# Changing a minibinder against a DinB-like domain-containing protein

The binder covered a surface made of an N-terminal helix, a short stretch of strand and a helix near the C-terminus, where charged side chains lay among hydrophobic ones. This surface belonged to a DinB-like domain-containing protein from unclassified Deltaproteobacteria.

Target sequence: MVKNNTNTWHRLASDIEVTVNEACQRLRSLSNEIIVARPNPGDWSVKEIIGHLVDSASNNHQRFVRLQVADGLILPDYSQDNDTWVLIQGYQAASWDDLLDLWRYFNLHLSHVIRTVNNECIDHIWVVDEDTSITLGELMIDYLRHLNDHLQQIKKNIDGMTIGGTDGL

Starting binder, 64 residues: MDFFEEMLRRFGGNPFLKKRFLKEFREKFREELKELLKEGIDDPNEIIKEREKLFEKLYNRFFD

Here is the predicted structure of the unmutated complex.
């Protein structure tokens, strides 16, 4: 059966664009003290969460593109290594403006890839391991969920720092 | 990958049960996504909400 879901992927792309553009406007003016603070030892700072979202964009770019080349993609999942990836890339020491610009532009490109997705590829499967496979359609939907969850995590971290209750994001 | 992080938080410490739940949840969501798209549901936020309802239903069945 041919899937006619162009509206779904267009709406998903638009939601990503709006979400990232609005978040960048709010996050750019945060002080360095706010963006590098870790709520507890072992937790990510706001800056490190954005870094993780850059990693998410990077890995899903590869998945989205490769799943439109072929069905049955074999590609390792690094998700158990998230802390290592954030540490290696030194996000705490990176330029905040550069990191936000990277994050924004990468997501604008991902939204373009999603908006122009070949609907014949939606059921193509990424084989994550022996017992786990995920379709392109599932991955694209989950990308928005993951993005929003981490933006809520950022909001919680910032609200926890503004105990006076006067302003937040 | 990223939704495996989410599932870890909900299950506590039984890795065998987590693996079985995640497999069934993902397989059922794959079928539900096909049906939602076929029925013309095109709002990604509504699709995500339906995914969460599926998660809660399966969670309750596995642990009740």

All structures and binding effects described here were computed, not measured. In each trial a script altered the incumbent, the best design so far, and the changes were kept only if the variant surpassed it. Changed residues always belong to the binder.

## Trial 1: methionine 1 to tryptophan, phenylalanine 3 to isoleucine, glutamate 5 to tyrosine, aspartate 43 to valine

Met1 had no steady contact. In helix 1, Phe3 grazed target Asp142 and Arg145, and Glu5 hydrogen-bonded to target Asn82. Asp43, in a loop, formed a salt bridge with target Arg11. The variant was predicted to bind far less avidly than the incumbent. It had no reliable placement on the target, and no single change could be blamed.

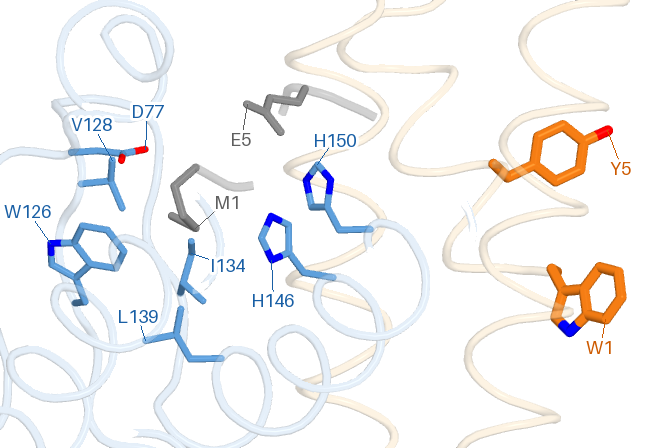
Glutamate 5 to tyrosine and methionine 1 to tryptophan, overlaid on the incumbent near target Trp126, His146 and His150, with old side chains gray, new ones orange and target residues blue. Throughout, dashed lines are the polar contacts of just the one model drawn; the text follows the consensus of the predictions, so the two can differ.

## Trial 2: proline 44 to glutamine

Pro44, at the start of helix 3, rested against target Arg11 and Leu12. Glutamine was predicted to reduce affinity greatly. The binding geometry became uncertain, perhaps because proline's rigid ring both starts the helix and offers a compact nonpolar surface.

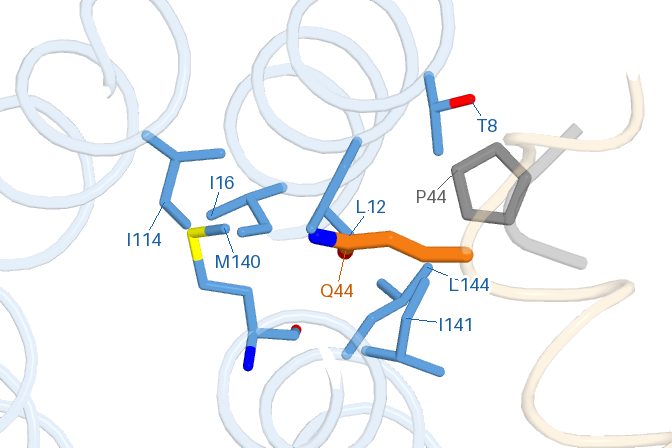
Proline 44 to glutamine, overlaid on the incumbent near target Thr8, Leu12 and Ile141.

## Trial 3: lysine 38 to arginine

Lys38, in helix 2, only brushed the target's Met1. On this prediction, arginine would make binding weaker. It made no steady contact, while binder Asp2 gained a salt bridge with target Arg145. These contacts did not explain the decline.

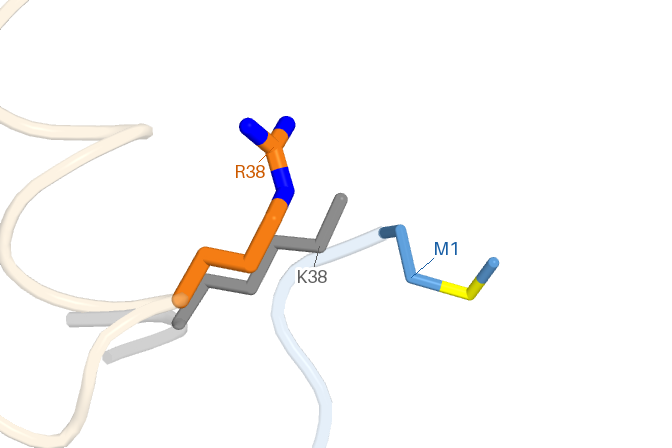
Lysine 38 to arginine, with target Met1.

## Trial 4: leucine 33 to isoleucine

Leu33, in helix 2, lay against target Gly137 and Glu138. Versus the incumbent, the isoleucine variant bound far worse in the model. No dependable complex emerged. Isoleucine branches next to the backbone, which may fit poorly where a helix passes close over a glycine.

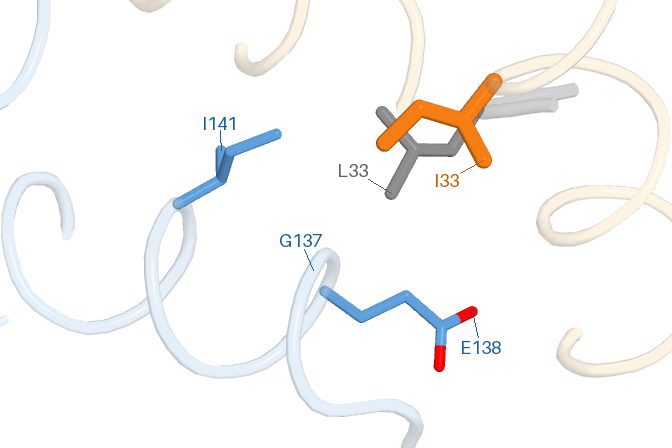
Leucine 33 to isoleucine, with target Gly137, Glu138 and Ile141.

## Trial 5: aspartate 43 to tyrosine

Asp43 paired with target Arg11, though it also sat near the like charge of target Asp15. Tyrosine was predicted to be highly detrimental to binding. The binder's position was left unresolved, suggesting that the salt bridge was worth more than any relief from repulsion.

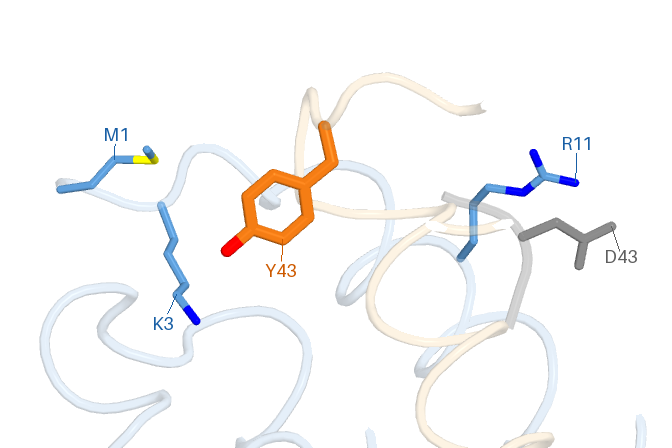
Aspartate 43 to tyrosine, overlaid on the incumbent near target Met1, Lys3 and Arg11.

## Trial 6: phenylalanine 3 to leucine, phenylalanine 4 to alanine, leucine 37 to serine, isoleucine 47 to methionine

Phe3 was at the margin of the interface, and Phe4 touched target Thr132. Leu37, in helix 2, nestled against target Asn5, Thr8 and Trp9, while Ile47, in helix 3, met target Ile141. The changes rendered the binder far less potent in the calculation. It could not be placed with confidence. Lost hydrophobic packing was a plausible cause, shared in unknown proportions.

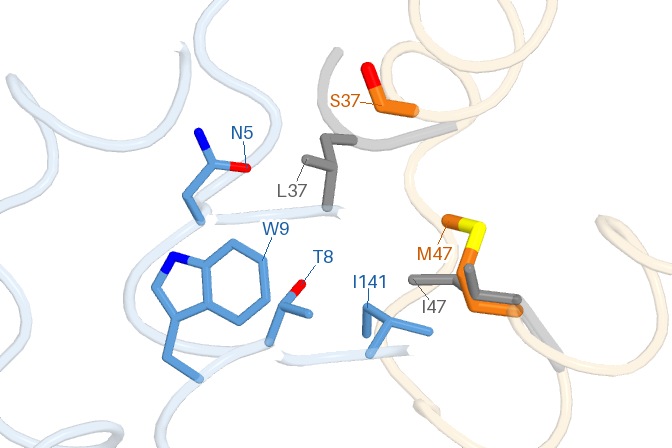
Leucine 37 to serine and isoleucine 47 to methionine, with target Asn5, Thr8, Trp9 and Ile141.

## Trial 7: phenylalanine 3 to lysine

Phe3 made only glancing contact with target Asp142 and Arg145. The binder with lysine was expected to bind more avidly, and it became the incumbent. Lys3 had no steady partner, so the contacts left the gain unexplained. Lysine may simply suit a largely exposed position better than an aromatic ring does.

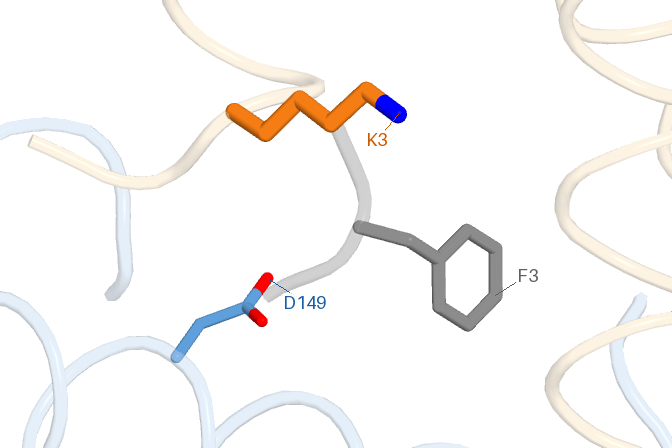
Phenylalanine 3 to lysine near target Asp149, with the earlier binder overlaid on the variant.

## Trial 8: glycine 40 to aspartate

Gly40, in the loop after helix 2, just reached the target's Lys3. Aspartate was predicted to reduce affinity sharply. No convincing arrangement was found, possibly because the turn needed backbone angles that glycine adopts most easily.

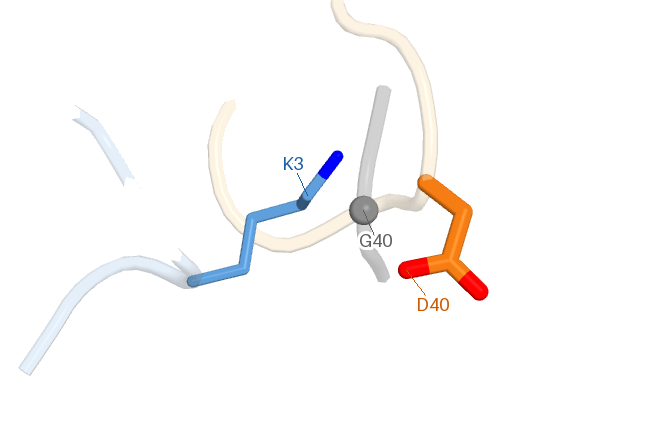
Glycine 40 to aspartate, with target Lys3.

## Trial 9: leucine 37 to glutamine

Leu37 covered target Asn5, Thr8 and Trp9. By the prediction, glutamine would make binding much weaker. The complex was poorly defined. Glutamine is close to leucine in size, so its polar amide was the likelier problem beside the tryptophan.

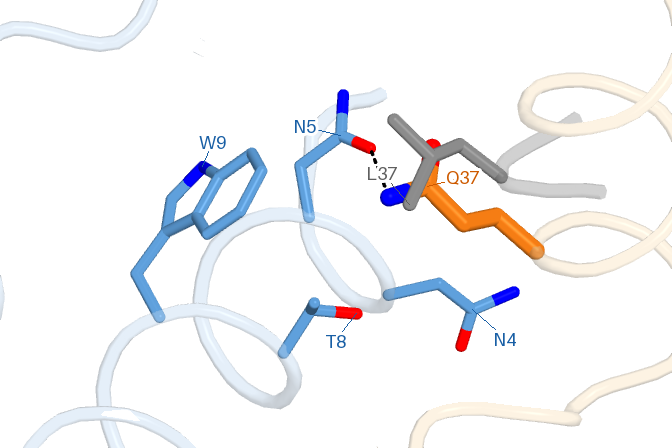
Leucine 37 to glutamine, with target Asn4, Asn5, Thr8 and Trp9.

## Trial 10: leucine 37 to glutamate

The same leucine, against target Asn5, Thr8 and Trp9, was exchanged for a charged residue. The variant's modelled binding was far worse than the incumbent's. Again it lacked a trustworthy position, consistent with the cost of stripping water from a carboxylate to bury it.

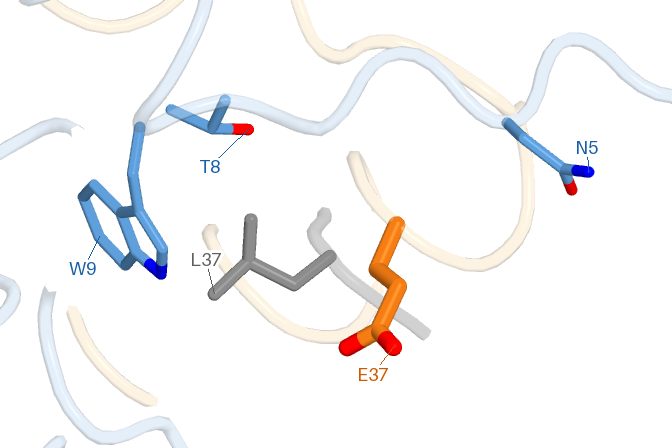
Leucine 37 to glutamate, with target Asn5, Thr8 and Trp9.

## Trial 11: arginine 26 to histidine

In the incumbent, Arg26 of helix 2 leaned on target Thr132. Histidine was predicted to benefit binding and was carried forward. It touched both Thr132 and Ile134 and hydrogen-bonded to target Glu138, although binder Arg30 lost some contact with that glutamate. A compact ring probably fitted the strand better than a long, flexible chain.

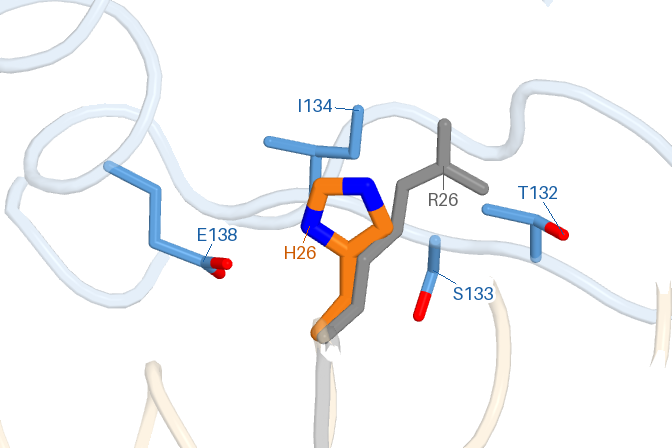
Arginine 26 to histidine, with target Thr132, Ser133, Ile134 and Glu138.

## Trial 12: phenylalanine 4 to aspartate, lysine 28 to arginine, aspartate 42 to glutamate, glutamate 52 to aspartate

Phe4 now lay against target Arg145. Asp42, in the loop, hydrogen-bonded to target Asn7, touched Thr8 and formed a salt bridge with Arg11. Lys28 in helix 2 and Glu52 in helix 3 had no steady contacts. Together the changes made the binder more potent in the model, and all were kept.

Asp4 formed a salt bridge with target Arg145 despite the nearby like charge of target Asp142. Glu42 held on to Asn7 but not Thr8 or Arg11, Asp52 grazed Arg145, and Arg28 remained free. Binder His26 lost its hydrogen bond to Glu138. Better charge pairing around Arg145 may have helped, but no change was tested alone.

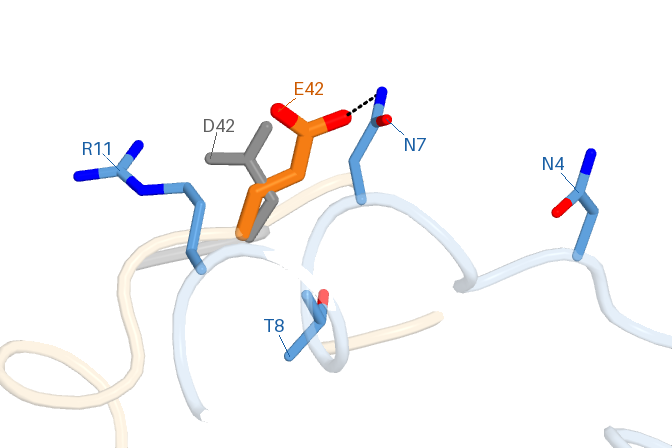
Aspartate 42 to glutamate, with target Asn4, Asn7, Thr8 and Arg11.

## Trial 13: aspartate 4 to glutamate, glutamate 42 to methionine, aspartate 43 to tyrosine, isoleucine 48 to aspartate

Asp4, Glu42 and Asp43 engaged target Arg145, Asn7 and Arg11, respectively. Ile48, in helix 3, sat against target Leu144 and Arg145. This variant was expected to bind far less avidly. Its placement was unreliable. Tyrosine 43 had been damaging alone, and a charge beside Leu144 may have added to the harm.

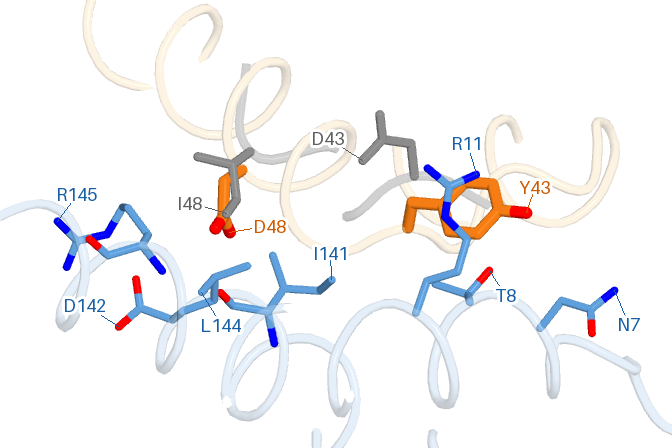
Isoleucine 48 to aspartate and aspartate 43 to tyrosine, overlaid on the incumbent near target Arg11, Leu144 and Arg145.

## Trial 14: asparagine 45 to lysine

Asn45, in helix 3, hydrogen-bonded to target Asp15. Lysine was predicted to leave affinity about the same, so the incumbent stayed. Lys45 made a salt bridge with Asp15, and binder Glu42 gained one with target Arg11. Such pairs often add little at an exposed edge, where water competes for the charges.

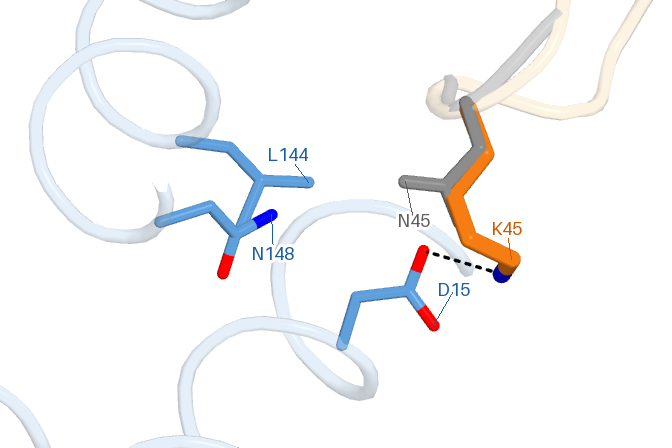
Asparagine 45 to lysine, with target Asp15, Leu144 and Asn148.

## Trial 15: phenylalanine 29 to aspartate

Phe29, in helix 2, rested on target Glu138. According to the prediction, aspartate would make binding much weaker. Asp29 still touched Glu138, bringing like charges together, and binder Asp2 lost its contacts with target Arg145 and Asp149. Repulsion and the missing ring probably both contributed.

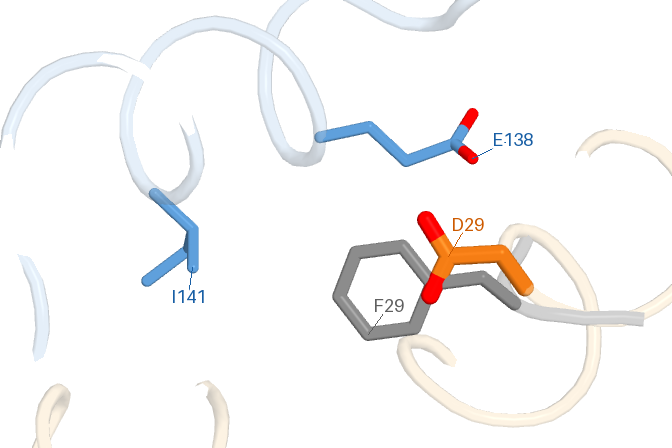
Phenylalanine 29 to aspartate, with target Glu138 and Ile141.

## Trial 16: phenylalanine 29 to glutamine, leucine 37 to valine, isoleucine 48 to glutamate, arginine 51 to glutamate

Phe29, Leu37 and Ile48 supplied packing around target Glu138, Trp9 and Leu144, respectively. Arg51, in helix 3, formed a salt bridge with target Asp142. Against the incumbent, the variant bound far worse in the calculation. No credible complex resulted. Reduced nonpolar surface and the reversed charge facing Asp142 were both possible causes.

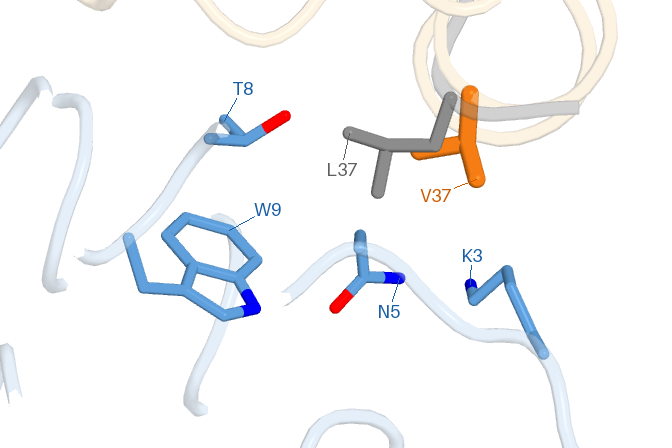
Leucine 37 to valine, overlaid on the incumbent near target Asn5, Thr8 and Trp9.

## Trial 17: methionine 1 to leucine, aspartate 2 to serine, leucine 33 to alanine, leucine 37 to tyrosine

Met1 skimmed target His150 and Gln153, and Asp2 paired with target Arg145 while touching Asp149 and His150. Leu33 covered target Gly137 and Glu138, and Leu37 the patch around Trp9. The set was predicted to be detrimental to binding.

Leu1 behaved like methionine, Ser2 kept only His150, Ala33 had no steady contact, and Tyr37 reached only target Asn5. Any of these losses could have mattered. The binder still had a defined position, hinting that a gap at residue 33 was easier to accommodate than isoleucine's branch.

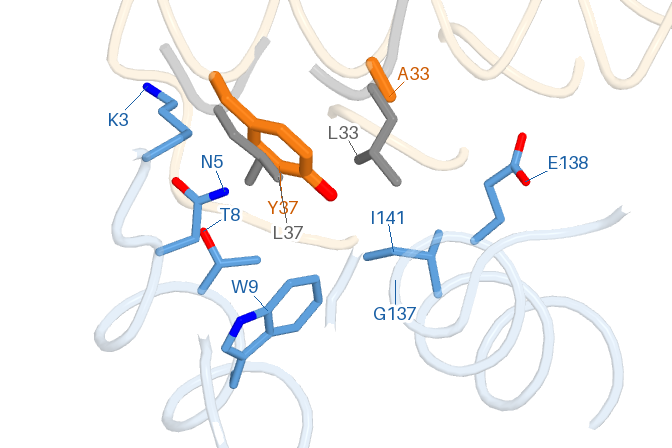
Leucine 37 to tyrosine and leucine 33 to alanine, with target Asn5, Trp9, Gly137 and Glu138.

## Trial 18: methionine 1 to serine, phenylalanine 29 to histidine, glutamate 42 to lysine, proline 44 to histidine

Met1 was peripheral, Phe29 lay on target Glu138, Glu42 bonded to target Asn7, and Pro44 met target Arg11 and Leu12. The changes left the binder far less potent in the prediction. Its position was indeterminate. Losing the proline, or putting lysine near Arg11, could have been responsible, but the effects were inseparable.

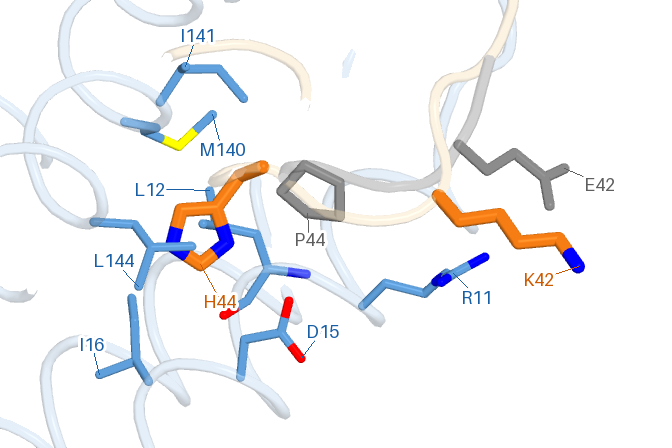
Proline 44 to histidine and glutamate 42 to lysine, overlaid on the incumbent near target Arg11, Leu12 and Asp15.

## The resulting design

The best design came from trial 12. It carried Lys3, Asp4, His26, Arg28, Glu42 and Asp52, had a confidently modelled interface, and was predicted to bind far better than the starting binder.

Final sequence: MDKDEEMLRRFGGNPFLKKRFLKEFHERFREELKELLKEGIEDPNEIIKERDKLFEKLYNRFFD

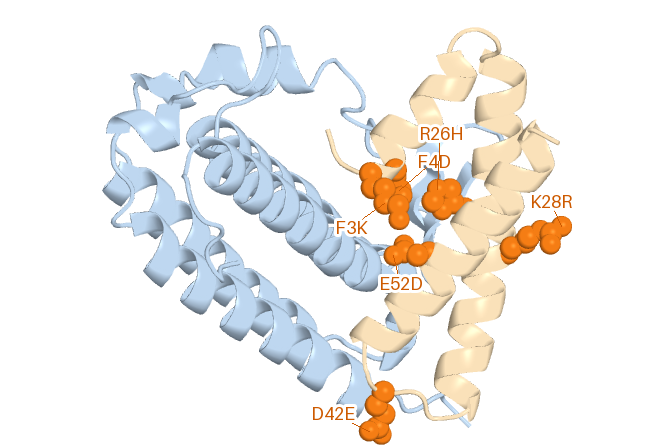
The final complex, with the target pale blue, the binder pale orange and side chains that differ from the start as orange spheres.

## What this target wants from a binder

The predictions favored a closely fitted nonpolar center: binder Phe29 and Leu33 over target Gly137 and Glu138, Leu37 against Thr8 and Trp9, and Pro44 against Arg11 and Leu12, with Gly40 in the connecting turn. Binder Ile47 and Ile48 extended this packing to target Ile141 and Leu144, though neither was changed alone.

Around that center, the favored design matched the target's charges. Binder Asp43 faced target Arg11, Asp2 and Asp4 faced Arg145, and Lys19, Arg30 and Arg51 faced Asp131, Glu138 and Asp142, respectively. Of these, only Asp43 was tested by itself. Histidine was preferred to arginine at binder position 26 and lysine to phenylalanine at position 3, while position 45 accepted asparagine or lysine.

The predictions argued against polar residues at binder position 37, an acid at 29, isoleucine at 33, and replacing Gly40, Asp43 or Pro44. An added salt bridge did not by itself ensure stronger predicted binding.